The target is a DUF493 domain-containing protein: MNIIDNTHQHRNAEEFYSSLKEKLEENHQFPEEYLFKFIFPNDNEKLSEIYRIFDGLQYTINTRESANGKYISTSIQVFVMDAQQVIHLYQEVQKIEGVVAL

The starting antibody Fv, numbered sequentially along each chain, is: VH: EVQLLESGGGLVQPGGSLRLSCAASGFTFSDYSMSWVRQAPGKGLEWVSSILARNDNTYYADSVKGRFTISRDNSKNTLYLQMNSLRAEDTAVYYCARNAGVGYFSLDALDVWGQGTTVTVSS VL: QAVLTQPASLSASPGASASLTCTLRSGFNVGDEDIYWYQQKPGSPPQYLLRYFNDSNKQQGSGVPSRFSGSKDASANAGILLISGLQSEDEADYYCMIEDGVDLVFGGGTKLTVL

All structures and outcomes here are computed predictions, judged at the binding interface, and none is measured.

The first trial pairs heavy Gly103→Leu with light Phe53→Asp, and it comes out level with the starting design in the prediction. In CDR-H3, the glycine only grazes target Leu20, whereas leucine rests against target Phe16 and Tyr90. In CDR-L2, aspartate gives up the ring's contacts with target Leu35 and Gln77 and forms a salt bridge to target Lys37. The pose shifts, and gains and losses may cancel. The starting design remains the running best.

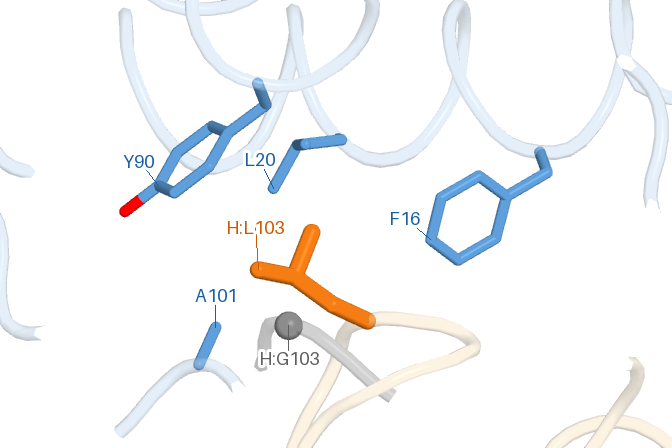
Heavy Gly103→Leu near target Phe16, Leu20 and Tyr90, with the old binder laid onto the new pose, the old residue gray, the new orange and the target's residues blue. Dashes in these pictures mark polar contacts in a single prediction; only those that persist from model to model count as bonds in the text.

Heavy Leu107→Ala with light Phe53→Asn comes out behind in the prediction. The leucine lies against target Leu102 and the phenylalanine against target Leu35 and Gln77, but neither smaller replacement keeps a steady contact, and the binder moves. Lost nonpolar packing is a likely cause, though the cost cannot be assigned to either change.

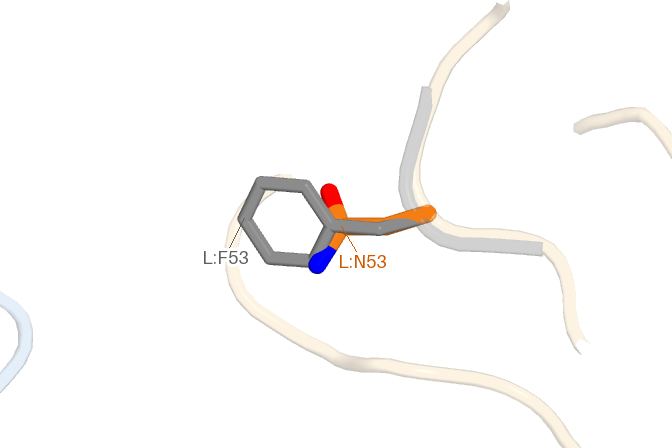
Light Phe53→Asn, with the old binder laid onto the new pose and no target residue near enough to draw.

Heavy Phe105→Trp, made alone, leaves the prediction level. The larger CDR-H3 ring stays on target Ala101 but exchanges target Gln94 for Ile3 and Phe16. It appears to relocate contact without improving the fit, and phenylalanine is retained.

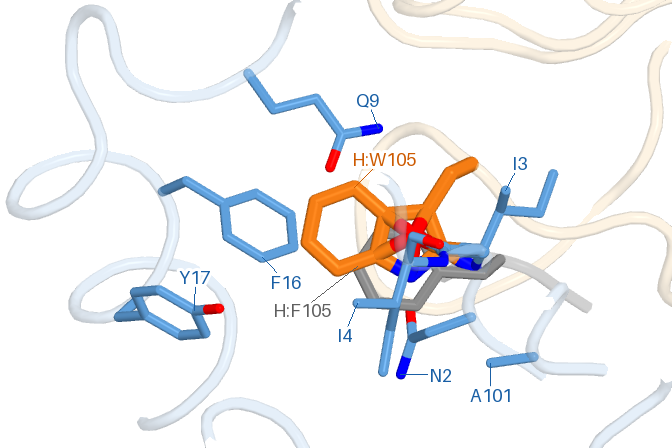
Heavy Phe105→Trp among target Ile3, Phe16, Tyr17 and Ala101.

The next trial makes light Phe53→Leu and falls far behind the running best. The original ring covers target Leu35 and Gln77, while the variant cannot be placed on the target with confidence, so its contacts offer no explanation. Because leucine is also nonpolar, the result suggests that hydrophobicity alone cannot replace the flat ring.

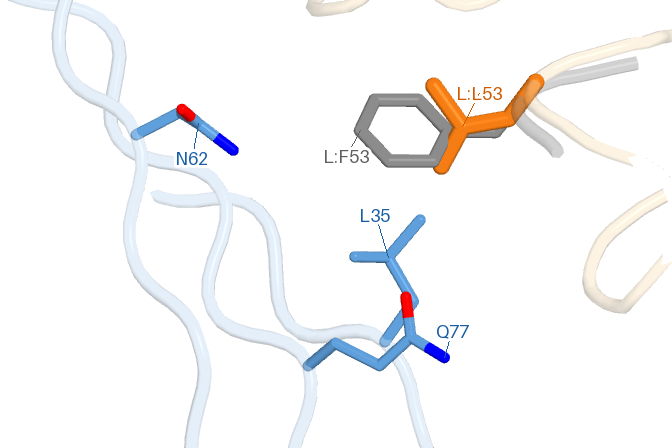
Light Phe53→Leu with target Leu35, Asn62 and Gln77.

Heavy Tyr59→Phe and heavy Tyr104→Phe together come out level. Each change removes a hydroxyl and preserves a ring. Heavy residue 59, in CDR-H2, goes from brushing target Val100 to lying against target Leu102, and heavy residue 104 stays on target Phe16. Neither hydroxyl seems essential, but the pair is not carried forward.

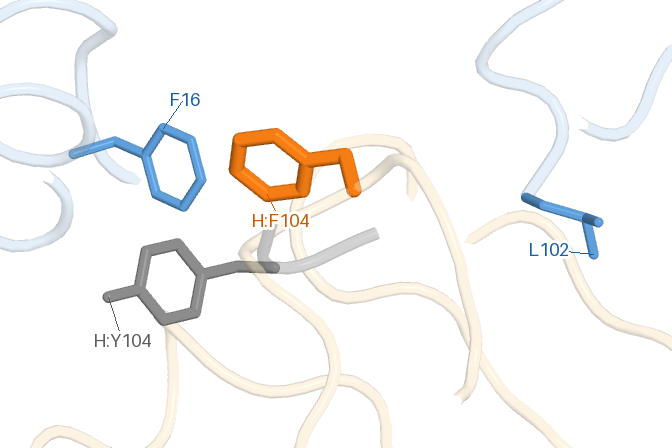
Heavy Tyr104→Phe with target Phe16 and Leu102, the old binder overlaid on the new pose.

With light Glu99→Ile, the design comes out ahead in the prediction. This CDR-L3 glutamate makes a salt bridge with target Lys37, a backbone hydrogen bond to target Arg64 and a contact with target Leu102. Isoleucine keeps only the last. Burying a carboxylate costs it its surrounding water, which an ion pair does not always repay, so a hydrocarbon may suit this spot better. Elsewhere, heavy Asp31, Val102 and Tyr104 gain contacts with target Phe16, Tyr90 and Ala13, respectively, while CDR-L2 loses contacts with target Gln77. This becomes the running best.

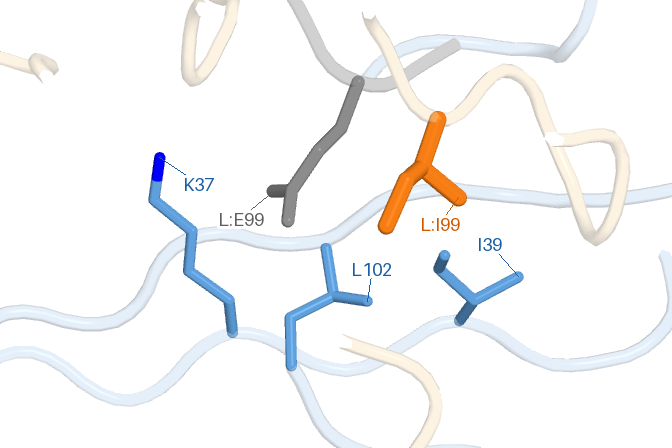
Light Glu99→Ile beside target Lys37, Ile39 and Leu102.

Heavy Ala53→Ser with light Asn57→Ser lands behind the new running best. The heavy serine adds a backbone hydrogen bond with target His10, where alanine has no steady partner, and the light serine touches target Leu35 as asparagine does. These contacts do not explain the setback.

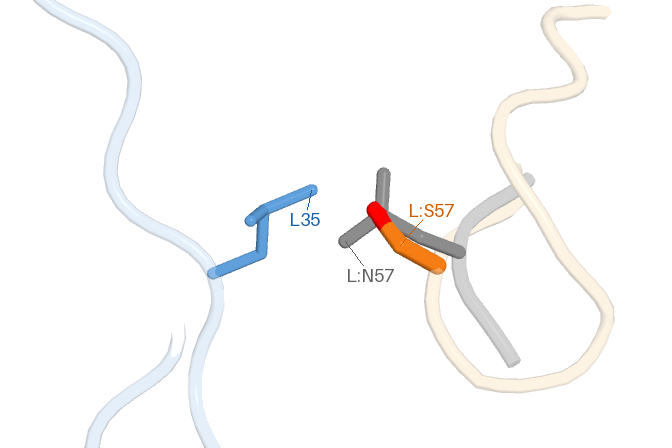
Light Asn57→Ser next to target Leu35.

Combining heavy Tyr104→Gln and heavy Ser106→Tyr puts the design far behind in the prediction. Glutamine loses the old ring's contact with target Ala13 and scarcely reaches target Phe16. The new tyrosine leans on target Leu102, where serine only skims target Val100 and Ala101. The pose shifts, and heavy-chain contacts with target Phe16, Phe38 and Tyr90 are lost, suggesting that moving bulk along CDR-H3 unseats the loop.

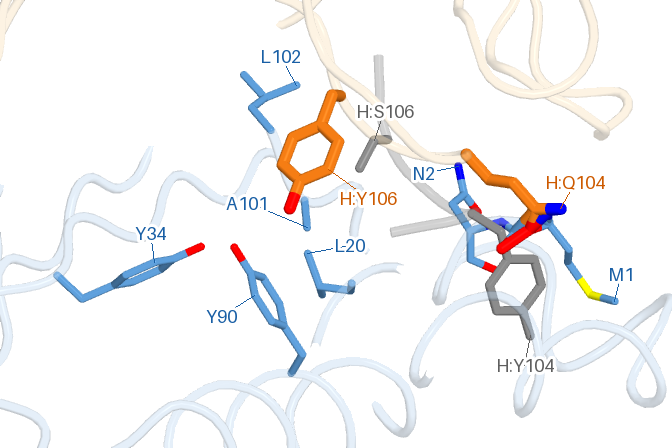
Heavy Tyr104→Gln and Ser106→Tyr with target Leu20, Tyr90, Ala101 and Leu102.

Light Phe53→Gln together with light Ile99→Thr comes out behind. Glutamine makes only glancing contact with target Leu35 and Lys37, in place of the ring's packing on the leucine. Threonine still meets target Leu102, but with less hydrocarbon than isoleucine. Both changes put polar groups beside target leucines, and either could be responsible.

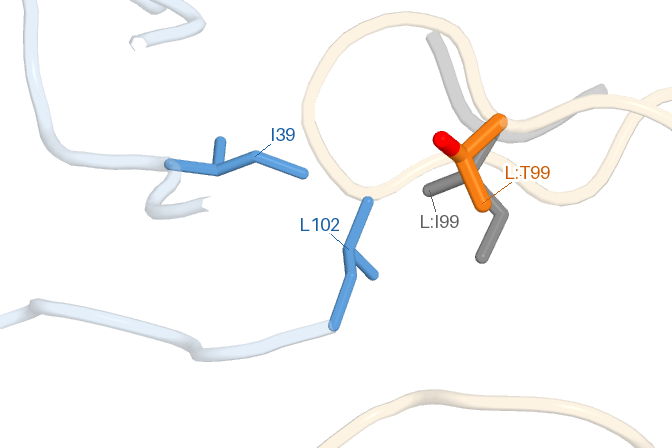
Light Ile99→Thr beside target Ile39 and Leu102.

The trial of heavy Ser30→Gln and heavy Ser106→Phe also finishes behind. Heavy residue 30 stays peripheral, trading a faint touch on target Gln9 for one on Arg11. The phenylalanine reaches well beyond serine, onto target Phe16, Tyr90 and Ala101, but heavy Asp31, Val102 and Asp108 lose their contacts. The ring may compete for surface that its neighbors already use.

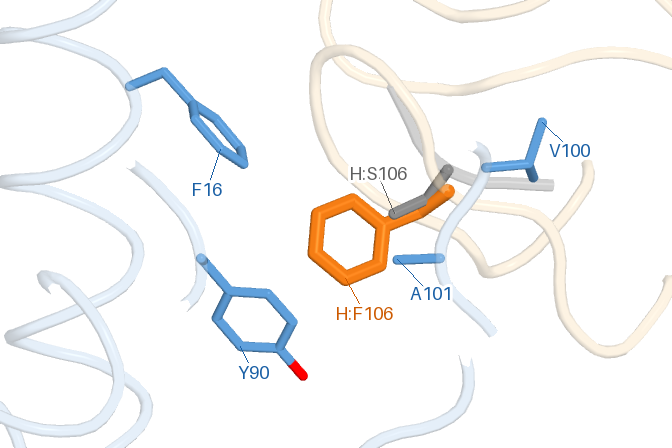
Heavy Ser106→Phe among target Phe16, Tyr90, Val100 and Ala101.

Heavy Val102→Thr with light Phe53→Val comes out far behind in the prediction. Threonine is similar to valine in shape, yet it leaves target Tyr90 and only brushes target Phe16. The short light-chain valine fails to hold target Leu35, which light Asn57 also releases as the binder shifts. Weakening two separate nonpolar patches plausibly explains the large effect.

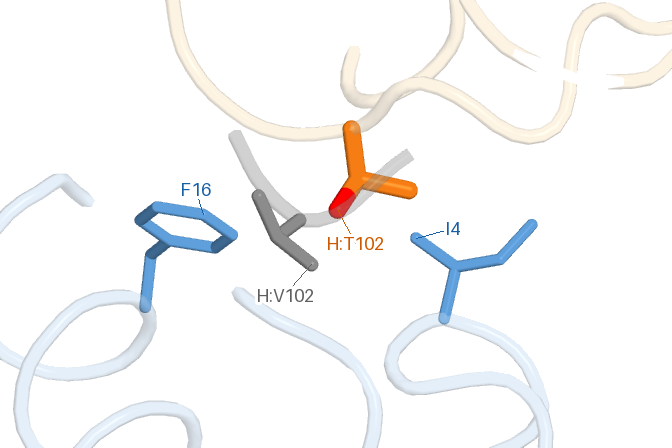
Heavy Val102→Thr near target Ile4 and Phe16, the old binder overlaid on the new pose.

Heavy Tyr104→Pro and light Asp34→Phe bring the design out ahead. Proline sits against target Phe16, replacing tyrosine's contact with target Ala13, and may stiffen CDR-H3. In CDR-L1, phenylalanine gives up the salt bridge to target Lys37 but still lies against that residue, while adding target Leu35 and Leu102. Lysine's long hydrocarbon stem can form a nonpolar surface with nearby leucines, which may favor a ring here. Both changes enter the running best, their separate contributions unknown.

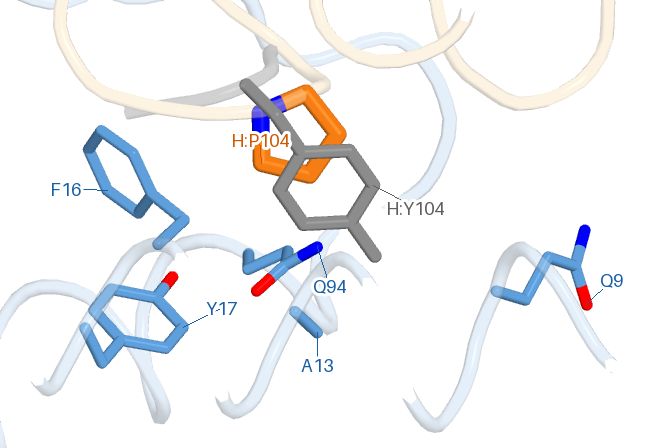
Heavy Tyr104→Pro with target Ala13, Phe16, Tyr17 and Gln94.

On its own, heavy Gly103→Gln comes out level. Where glycine hardly meets target Phe16, glutamine hydrogen-bonds to target Tyr90 and rests on both it and target Ala101. The cost of dehydrating and ordering a flexible amide may offset these gains, and glycine stays.

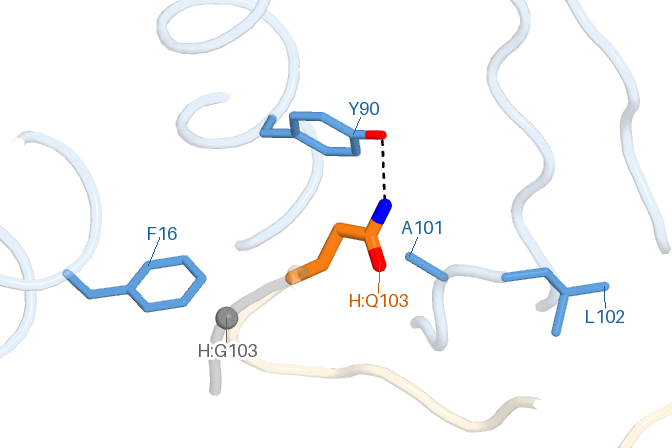
Heavy Gly103→Gln among target Phe16, Tyr90, Ala101 and Leu102.

Light Phe34→Glu plus light Phe53→Leu drops far behind the running best. Between them, the two rings cover target Leu35, Lys37, Ser75 and Leu102. In the shifted pose, glutamate merely grazes target Lys37 and leucine target Leu35. An opposite charge near the lysine does not appear to compensate for losing both aromatic surfaces.

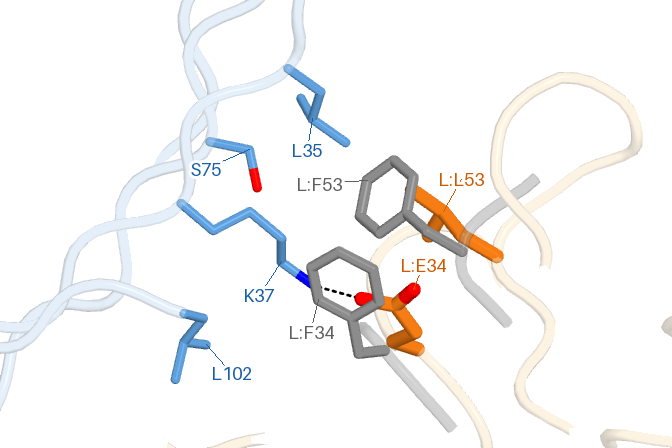
Light Phe34→Glu and Phe53→Leu with target Leu35, Lys37, Ser75 and Leu102.

For heavy Ser106→Met with light Phe28→Thr, the prediction is level. Methionine extends serine's slight touch on target Ala101 into packing with target Phe16, Tyr90 and Ala101, although heavy Phe105 loses target Phe38. Threonine keeps the ring's contact with target Arg64. A flexible chain may be easier to accommodate than a ring at heavy position 106, but neither change is kept.

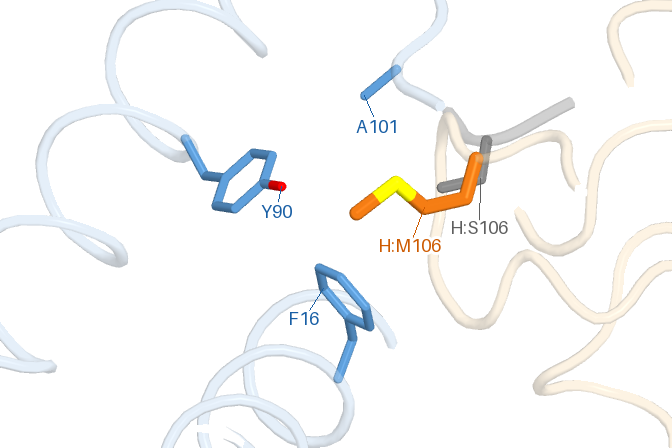
Heavy Ser106→Met beside target Phe16, Tyr90 and Ala101.

Heavy Leu107→Val likewise comes out level. Both side chains lie against target Val100, and both residues make a backbone-to-backbone hydrogen bond with target Ala101. That bond needs no particular side chain, which may explain why modest shortening is tolerated. Leucine remains.

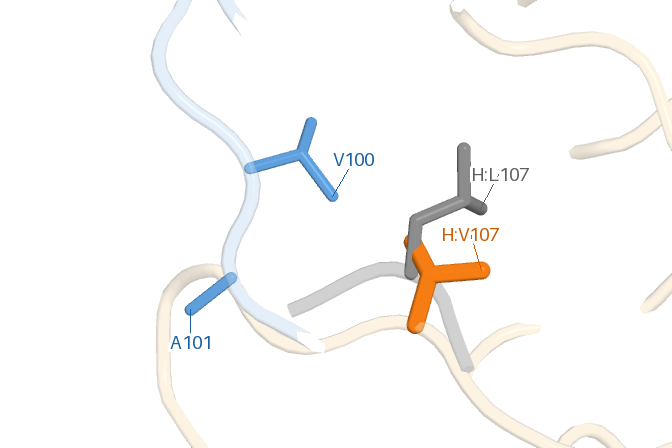
Heavy Leu107→Val next to target Val100 and Ala101.

Heavy Gly103→Val with light Val102→Pro comes out ahead in the prediction. The new valine replaces glycine's faint touch on target Phe16 with packing on target Tyr90, while proline preserves the CDR-L3 contact with target Tyr71. Heavy Asp31, Tyr59 and Val102 gain target Phe16, Val100 and Leu20, respectively, though heavy Phe105 loses target Phe38. Both changes restrict backbone motion and may steady their loops, but neither is tested alone. Both are kept.

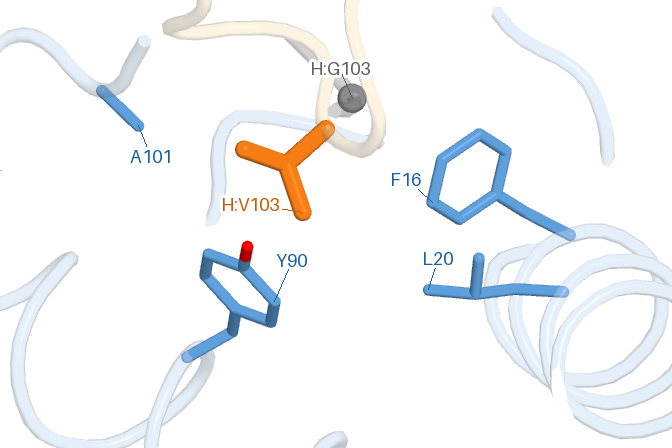
Heavy Gly103→Val among target Phe16, Leu20, Tyr90 and Ala101.

The overall best carries heavy Gly103→Val and Tyr104→Pro with light Asp34→Phe, Glu99→Ile and Val102→Pro. It comes out far ahead of the start in the prediction, with a confidently modelled interface.

Its sequence is: VH: EVQLLESGGGLVQPGGSLRLSCAASGFTFSDYSMSWVRQAPGKGLEWVSSILARNDNTYYADSVKGRFTISRDNSKNTLYLQMNSLRAEDTAVYYCARNAGVVPFSLDALDVWGQGTTVTVSS VL: QAVLTQPASLSASPGASASLTCTLRSGFNVGDEFIYWYQQKPGSPPQYLLRYFNDSNKQQGSGVPSRFSGSKDASANAGILLISGLQSEDEADYYCMIIDGPDLVFGGGTKLTVL

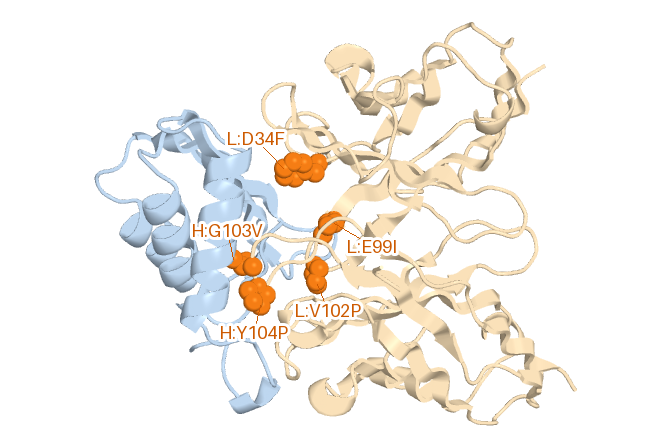
The whole final complex, with the target pale blue, the binder pale orange and side chains that differ from the start as orange spheres.

Against this target, the predictions favor nonpolar coverage of two patches. Around target Leu35, Lys37 and Leu102, they favor aromatic rings at light positions 34 and 53 and a branched hydrocarbon at light 99, even at the expense of salt bridges. Of the retained changes, only light Ile99 shows its benefit in isolation. Around target Phe16, Leu20 and Tyr90, they favor compact nonpolar residues, with valine, valine and proline at heavy 102 to 104.

Hydrophobic residues at heavy 105 and 107 complete the CDR-H3 contact, lying on target Val100 and bonding through their backbones to target Ala101. Light Pro102 covers target Tyr71, and light Glu33 and Asp100 pair with target Arg64, although the need for these two acids is untested.

The predictions mostly disfavor designs that lose the ring at light 53, the exception being a level result with aspartate alongside a second change. Designs with an aromatic at heavy 106, alanine at heavy 107, or threonine at heavy 102 or light 99 also fall behind, always in paired trials. An added hydrogen bond or extra bulk is not enough in itself: the favored designs add nonpolar contact while keeping both patches engaged.